# Designing a Nanobody Against a Greasy, Aromatic Helical Surface

The target is human ATP synthase subunit s, mitochondrial, and the sequence used here may be one domain of it. The binder is a nanobody, a single antibody domain that makes contact mainly through three loops, CDR1 to CDR3, held on a framework. Both chains are numbered sequentially from their first residue.

The site poses a mixed chemical problem. Target helices present a band of large hydrophobic side chains (F4, I7, Y25, F26, W27, W29, L30, V33, F34), with L3 in a loop beside them. Scattered around this band are charges: K6 and D22 on helices, K36 and D38 in a loop. A binder must cover the greasy surface closely while giving each charge a suitable partner.

Target sequence: MMLFGKISQQLCGLKKLPWSRDSRYFWGWLNAVFNKVDHDRIRDVGPDRAASEWLLRCGAMVRYHGQQRWQKDYNHLPTGPLDKYKIQAIDATDSCIMSIGFDHMEGLQYVEKIRLCKCHYIEDGCLERLSQLENLQKSMLEMEIISCGNVTDKGIIALHHFRNLKYLFLSDLPGVKEKEKIVQAFKTSLPSLELKLDLK

Starting design: QVQLQESGGGLVQPGGSLRLSCAASGSTISDYVIGWYRQAPGKQRELVAAILTSGEPLYADSVKGRFTISRDNAKNTVYLQMNSLKPEDTAVYYCTAGDEETRRLYWGQGTQVTVSS

Predicted complex (target, then binder):
């Protein structure tokens, strides 16, 4: 039985210790291996299964269209027809996902909801990358970004490319400085968006 | 605290094999993530393989398929089997133990591997 969940939880706690350069490299190398895209795997099992494996190995959860239950145990991912399971929602709370893993998102066509909470490796470039994926621009309906300390106004503004986005919740984002400008930008670009701010 | 001693380095021809050992004392080796670094002359250290506390092995792309990391808990030792060696594998190889709680690393003194005809 694979034990990816345990080590990913430990990797996700890396943000605050005053580490030596060698220690940061060692633990960062492990996280990079967990995030690395395997294009042969994507070809063999399809983008939704490959992304599910990446997300769960990094401590996230997925929910498939037509299902009420979240998938959070890597070892219990469905074994049935691979084209049956299309990711609808991603909860990346406390996960160690990082920019190099986001190529897994390129082939996902049906993702409607993404929650990023306490994702210490997520920064503006990750949000900019997501916002440029044409499939997500069409499919995304709801997004929550909570307690992601490396996200700033720039990354948030990039989300206007999600042209069907109906709900955006932003909370505890110390890198966001000009919330009134964000409100005005989204009023212009996504006038029917429900923007909920819990920012100080 | 954990002390690490590497052995098994030497001179080998291209295409040959070597088996490095990392013996631990002062602590149980399976309590640590064990990594193998290498450092070629004039280059920075690079991690090439690791074995998690669970026993799961991880590899850098440059050695995948050629190197195998394993752990023998009864001997308190981690091994790196290096096959199909190339001149670019020439380096000092260091064993490192990573403590998951403190994130501290503990180092061995290194063993030289030279791949040359």
């Amino acid at each position: 039985m694979m034990l990816f969940g345990k080590i990913s939880q430990q990797l996700c706690g890396l943000k605050k210790l005053p580490w030596s350069r060698d220690s940061r490299y060692f633990w960062g190398w492990l996280n990079a291996v967990f995030n690395k895209v395997d294009h042969d795997r994507i070809r063999d099992v399809g983008p939704d299964r490959a992304a599910s494996e990446w997300l769960l190995r990094c401590g996230a959860m997925v929910r498939y269209h037509g299902q009420q239950r979240w998938q959070k145990d890597y070892n219990h991912l469905p074994t049935g027809p691979l084209d049956k399971y299309k990711i609808q929602a991603i909860d990346a709370t406390d996960s160690c996902i990082m920019s190099i893993g986001f190529d897994h998102m390129e082939g996902l066509q049906y993702v409607e909801k993404i929650r990023l909470c306490k994702c210490h490796y997520i920064e503006d470039g990750c949000l900019e990358r997501l916002s440029q994926l044409e499939n997500l621009q069409k499919s995304m309906l709801e997004m929550e970004i909570i307690s992601c300390g490396n996200v700033t106004d720039k990354g948030i503004i990039a989300l206007h490319h999600f042209r069907n986005l109906k709900y955006l919740f932003l909370s505890d984002l110390p890198g966001v400085k000009e919330k009134e400008k964000i409100v005005q930008a989204f009023k212009t670009s996504l006038p029917s968006l429900e923007l909920k701010l819990d920012l100080k | 605290q954990v002390q690490l001693q590497e052995s098994g380095g030497g001179l080998v021809q291209p295409g040959g094999s070597l088996r490095l050992s990392c013996a631990a004392s002062g602590s149980t080796i399976s309590d640590y993530v064990i990594g193998w670094y290498r450092q070629a002359p004039g280059k920075q250290r690079e991690l090439v393989a690791a074995i998690l506390t669970s026993g799961e092995p991880l590899y850098a792309d440059s050695v995948k398929g050629r190197f195998t990391i394993s752990r023998d808990n009864a001997k308190n030792t981690v091994y790196l089997q290096m096959n199909s060696l190339k001149p670019e594998d020439t380096a000092v190889y260091y064993c490192t133990a990573g403590d998951e709680e403190t994130r501290r690393l503990y180092w061995g003194q290194g063993t030289q591997v030279t791949v040359s005809s």

In the starting design, binder V33, Y37, L47, L52 and L58 lay against the hydrophobic band, and D61 formed a salt bridge with target K36. CDR3 added R103 and L105. Each round changed the running best, which at first was this design. All structures and all binding outcomes below were computed, not measured.

## Round 1: T28S

The first substitution was in CDR1, where T28 made no lasting contact with the target. Serine keeps the hydroxyl but drops a methyl group.

T28S was predicted to diminish binding, so the starting design remained the running best. The model gave no reliable pose for the variant, and T28 had no contact to lose. The contacts therefore leave this result unexplained.

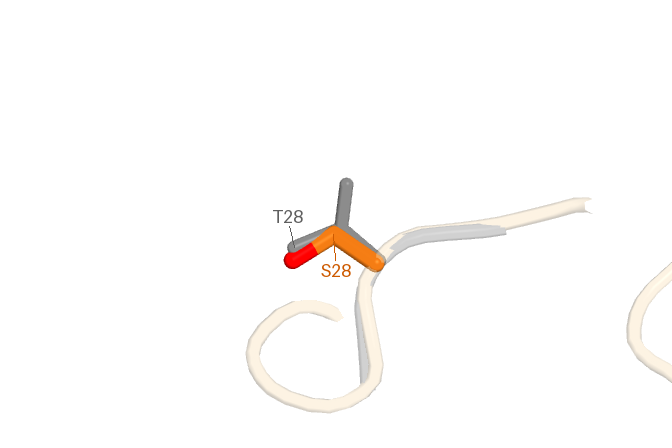
Close-up of T28S laid onto the earlier design's pose, with the old side chain gray and the new one orange; no target residue (these would be blue) is close enough to be drawn. Only one of the repeated predictions is pictured each time, with dashes for its possible hydrogen bonds; some don't hold up in repeat predictions, and the text doesn't count them.

## Round 2: E101D

E101 sits in CDR3 and had no lasting contact with the target. Aspartate carries the same negative charge on a side chain one carbon shorter.

Predicted binding was essentially unchanged, and the running best stayed as it was. D101 came only marginally near target K6 and Q10. The likely reason is that the swap conserved the charge and altered little else.

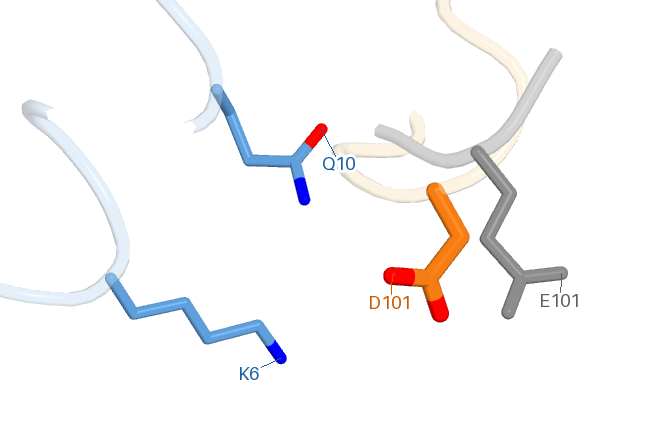
Close-up of E101D, with target residues K6 and Q10.

## Round 3: E100V

One position earlier in CDR3, E100 lay against target W27. Valine replaces its charged side chain with a compact hydrophobic one.

This substitution was predicted to boost binding, and E100V was carried forward into a new running best. V100 now touched target Q10 instead of W27. Elsewhere, binder A50 gained a contact with W29, while R103 lost one with L14. A plausible reason is that a negative charge had little to gain beside a tryptophan, whereas an uncharged side chain suits this largely hydrophobic site.

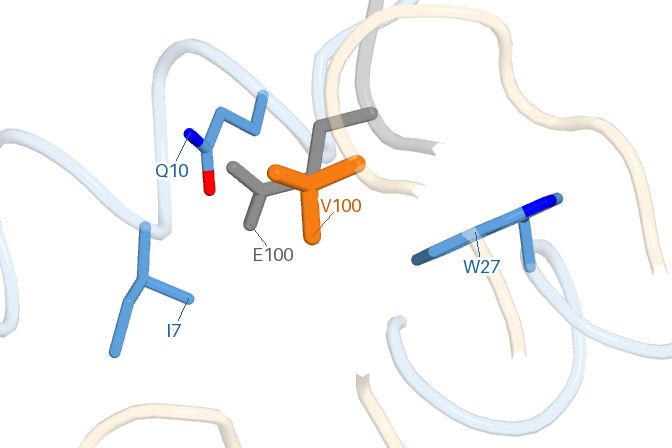
Close-up of E100V, with target residues I7, Q10 and W27.

## Round 4: G98R

G98, at the start of CDR3, made only faint contact with target F26 and W27. Arginine puts a long, positively charged side chain where there had been none.

The result was a large predicted loss, and G98 was kept. No reliable pose came out for the variant, so its contacts cannot be read. The probable cause is bulk and charge forced in beside two aromatic residues.

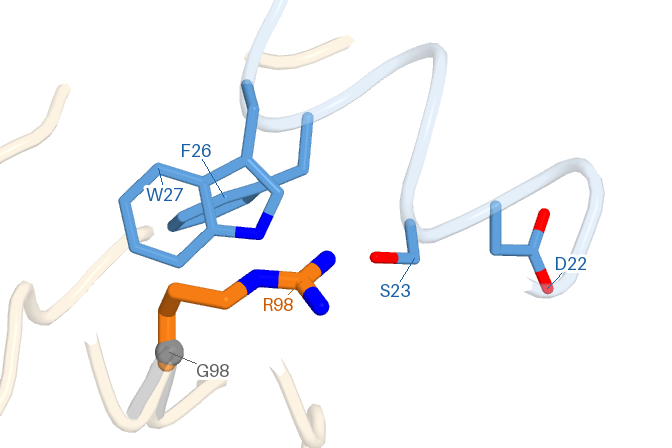
Close-up of G98R laid onto the earlier design's pose, with target residues D22, S23, F26 and W27.

## Round 5: R103V

R103 was among the busiest residues in CDR3. Its side chain hydrogen-bonded to the backbone of target Q10 and lay against W19 and W27, while its own backbone hydrogen-bonded to S23 and W27. Valine is shorter, uncharged and branched close to the backbone.

R103V was predicted to diminish binding severely, and the running best kept its arginine. Again the model offered no reliable pose. Either the loss of arginine's contacts or the presence of valine could be to blame, and this round alone cannot separate the two.

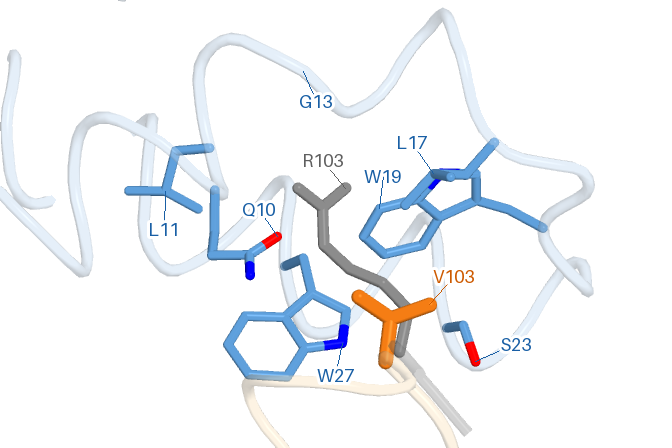
Close-up of R103V, with target residues Q10, L11, G13, L17, W19, S23 and W27.

## Round 6: S54F, E56M and R104A

Three substitutions were made together. In CDR2, S54 touched target L3 and E56 touched F4. In CDR3, R104 had no lasting contact. The changes brought in an aromatic ring at 54, a flexible hydrophobic chain at 56 and a small methyl group at 104.

The set brought a predicted gain, and all three were carried forward. F54 now reached L3, F4 and I7, M56 stayed on F4, and A104 still touched nothing. Greater hydrophobic cover over L3, F4 and I7 is a reasonable explanation, but the round cannot divide the credit among the three.

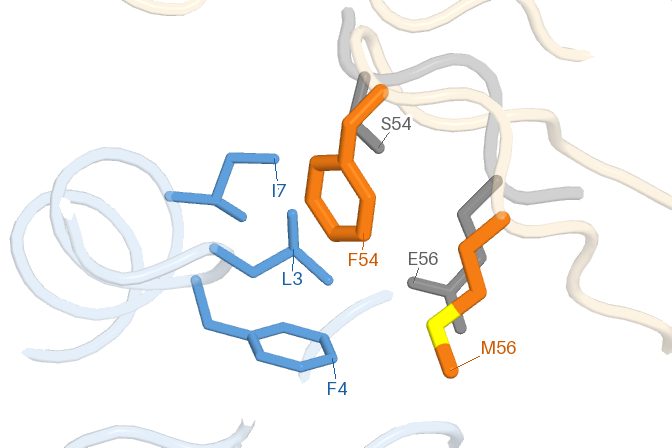
Close-up of S54F and E56M, with target residues L3, F4 and I7.

## Round 7: A50T

A50, in CDR2, rested against target W29. Threonine is slightly larger and adds a hydroxyl.

Predicted binding held level, and A50 was retained. T50 kept the contact with W29, while binder L52 gained one with L30 and R103 one with L14. The change in size was small and the main contact survived, which probably explains the flat result.

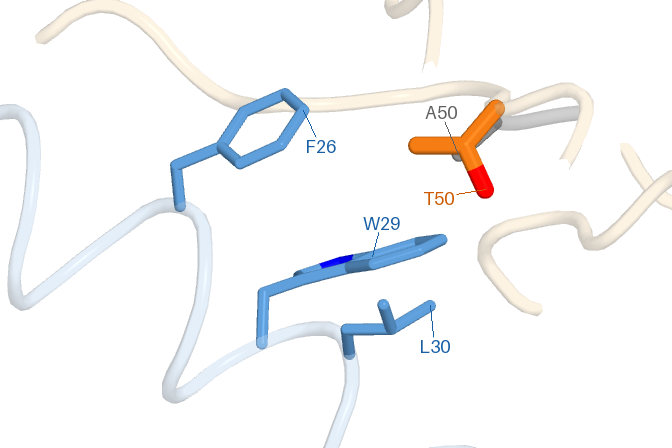
Close-up of A50T, with target residues F26, W29 and L30.

## Round 8: R103G

This round returned to R103. In the running best its side chain hydrogen-bonded to both the backbone and the side chain of target Q10, and lay against Q10, L17, W19 and W27. Its backbone hydrogen-bonded to S23 and W27. Glycine removes the side chain altogether.

R103G was predicted to boost binding, and it was carried forward. G103 kept a backbone hydrogen bond to W27. Binder T96 gained a contact with F26, while R45 lost a salt bridge with D22. Arginine's many contacts were evidently not essential in the model. That suggests valine's bulk, rather than the missing arginine, was the trouble in Round 5, although the design had changed in between.

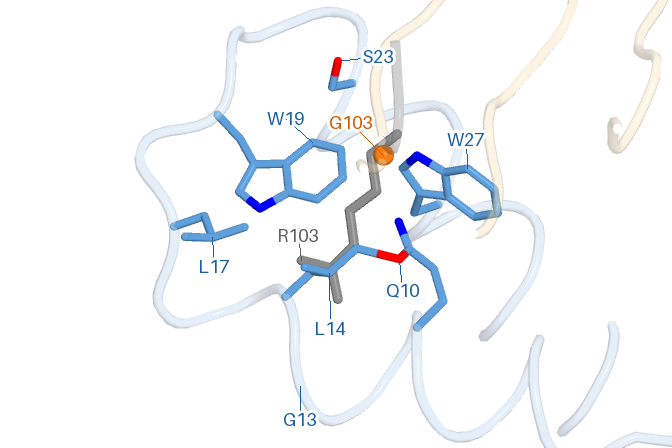
Close-up of R103G, with target residues Q10, G13, L14, L17, W19, S23 and W27.

## Round 9: F54S

F54, which had arrived as one of three changes, touched target L3, F4 and I7. This substitution restored the original serine on its own, leaving M56 and A104 in place.

It was predicted to diminish binding, and F54 stayed. S54 touched only L3. Binder V100 exchanged I7 for W27, and T96 lost F26. Serine is small and polar, so it probably covers too little of this hydrophobic patch. The round also isolates position 54: phenylalanine there contributes to the running best.

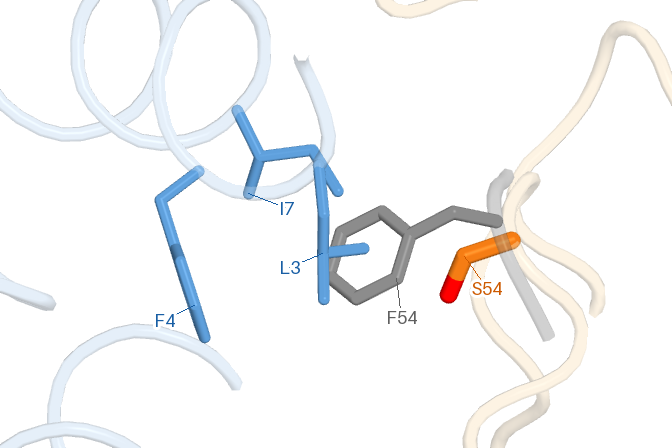
Close-up of F54S, with target residues L3, F4 and I7.

## Round 10: F54D

The same phenylalanine, with the same three contacts, was next replaced by aspartate, which is small and negatively charged.

Here too there was a predicted loss, and F54 was retained. D54 touched I7 alone. In CDR3, V100 lost K6 and I7 but gained W27, and the salt bridge between binder E101 and target K6 disappeared. A charged group is probably a poor match for L3, F4 and I7.

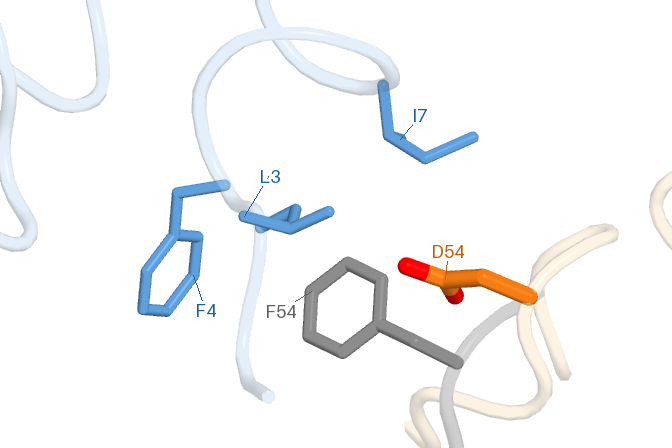
Close-up of F54D, with target residues L3, F4 and I7.

## Round 11: L52G

L52, also in CDR2, lay against target I7, L30 and F34. Glycine takes away the whole side chain.

L52G was predicted to diminish binding severely, and the leucine was kept. G52 made no lasting contact. The surroundings shifted as well. Y37 gained a hydrogen bond to the backbone of D22, R45 a salt bridge with D22, and M56 a contact with F34. Against that, L47 lost its backbone hydrogen bond to Y25, T96 lost F26 and V100 lost I7. The likeliest reason is the hydrophobic contact given up at 52, which the new polar contacts did not make good.

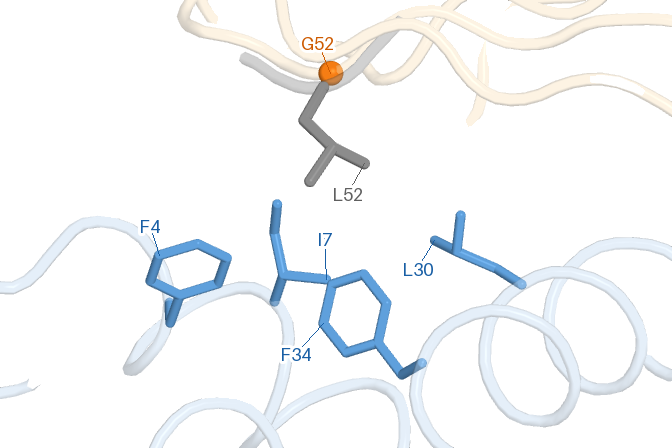
Close-up of L52G, with target residues F4, I7, L30 and F34.

## Round 12: L58F

L58, at the end of CDR2, touched target W29, L30, V33 and F34. Phenylalanine is also hydrophobic, but larger and aromatic.

The substitution was predicted to boost binding, and L58F joined the running best. F58 kept W29, V33 and F34 and gave up L30, so the number of neighbors does not explain the gain. An aromatic ring may simply suit a spot lined by W29 and F34.

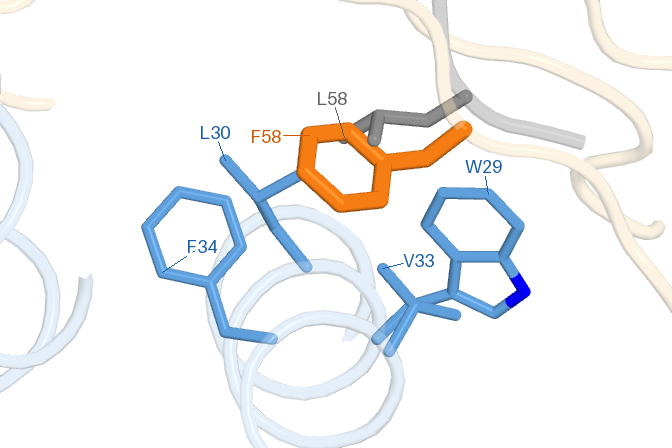
Close-up of L58F, with target residues W29, L30, V33 and F34.

## Round 13: T102E

T102, in CDR3, had only a glancing contact with target Q10. Glutamate is longer and negatively charged.

No real change in binding was predicted, and T102 was kept. E102 came marginally near Q10, L17 and W19. With such weak contacts before and after, the position probably has little influence.

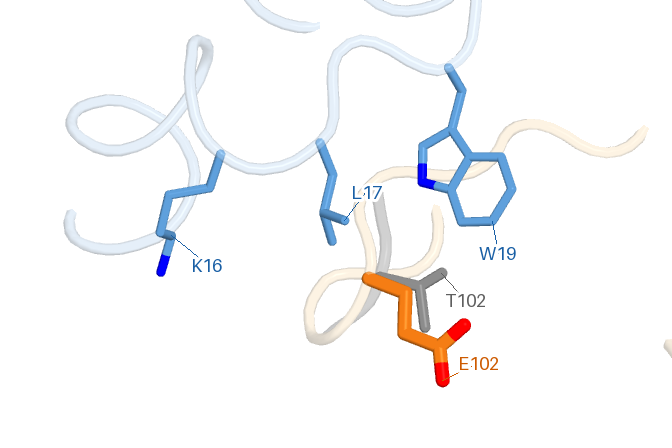
Close-up of T102E, with target residues K16, L17 and W19.

## Round 14: F54L

In the running best of this round, F54 touched target L3 and F4. Leucine stays hydrophobic but has no ring.

The outcome was a large predicted loss, and F54 was retained. L54 kept L3 but lost F4, which hints that the aromatic ring matters here. The contacts do not explain why leucine fared so badly when serine and aspartate had caused smaller drops, though those two were tried before L58F was in place.

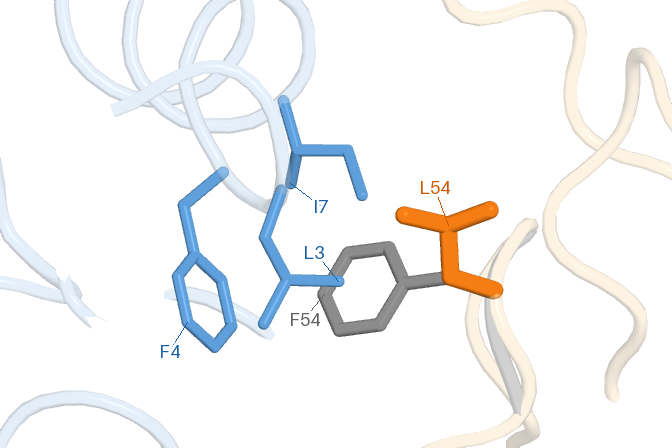
Close-up of F54L, with target residues L3, F4 and I7.

## Round 15: G35R

G35, in CDR1, made slight contact with target F26. Arginine brings length and positive charge.

G35R was predicted to diminish binding severely, and the glycine stayed. The variant yielded no reliable pose. A large charged side chain probably cannot be accommodated so close to the hydrophobic band.

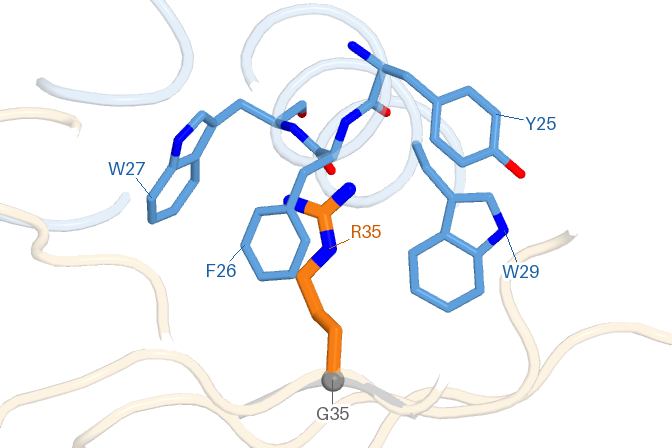
Close-up of G35R laid onto the earlier design's pose, with target residues Y25, F26, W27 and W29.

## The overall best design

The best design was the one reached in Round 12. It carries S54F, E56M, L58F, E100V, R103G and R104A, and its predicted binding is far stronger than that of the starting design.

Final design: QVQLQESGGGLVQPGGSLRLSCAASGSTISDYVIGWYRQAPGKQRELVAAILTFGMPFYADSVKGRFTISRDNAKNTVYLQMNSLKPEDTAVYYCTAGDVETGALYWGQGTQVTVSS

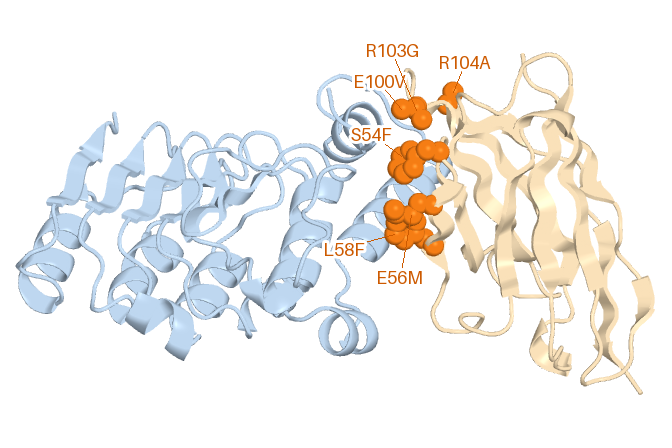
The whole final complex, with the target pale blue, the binder pale orange and the side chains that differ from the start shown as orange spheres.

## What this target wants from a binder

The predictions favor broad hydrophobic cover from CDR2. Position 54 wants phenylalanine, over L3 and F4; serine, aspartate and leucine all did worse. Position 52 needs a real hydrophobic side chain, and leucine serves it well near F4, I7, L30 and F34. At 58 leucine works, but phenylalanine is favored against W29, V33 and F34. Around them, V33, Y37, L47 and L105 complete the modelled contact with the aromatic band, though none of these was varied.

In CDR3, position 100 favors valine over glutamate, and in the final model it touches K6 and I7. Position 103 favors glycine, whose backbone hydrogen-bonds to S23 and W27; arginine was acceptable, but valine was not.

Charge belongs at the edges. In the final model, E101 pairs with K6, D61 with K36 and K64 with D38. Only E101 was tested, and aspartate did about as well there in the starting design.

The predictions advise against arginine at G35 or G98, and against polar or charged side chains at 54. Positions 50 and 102 tolerated the one change each received, while T28 is best left alone for reasons the contacts do not show. The separate value of M56 and A104 remains unknown, because they were only ever introduced together with F54.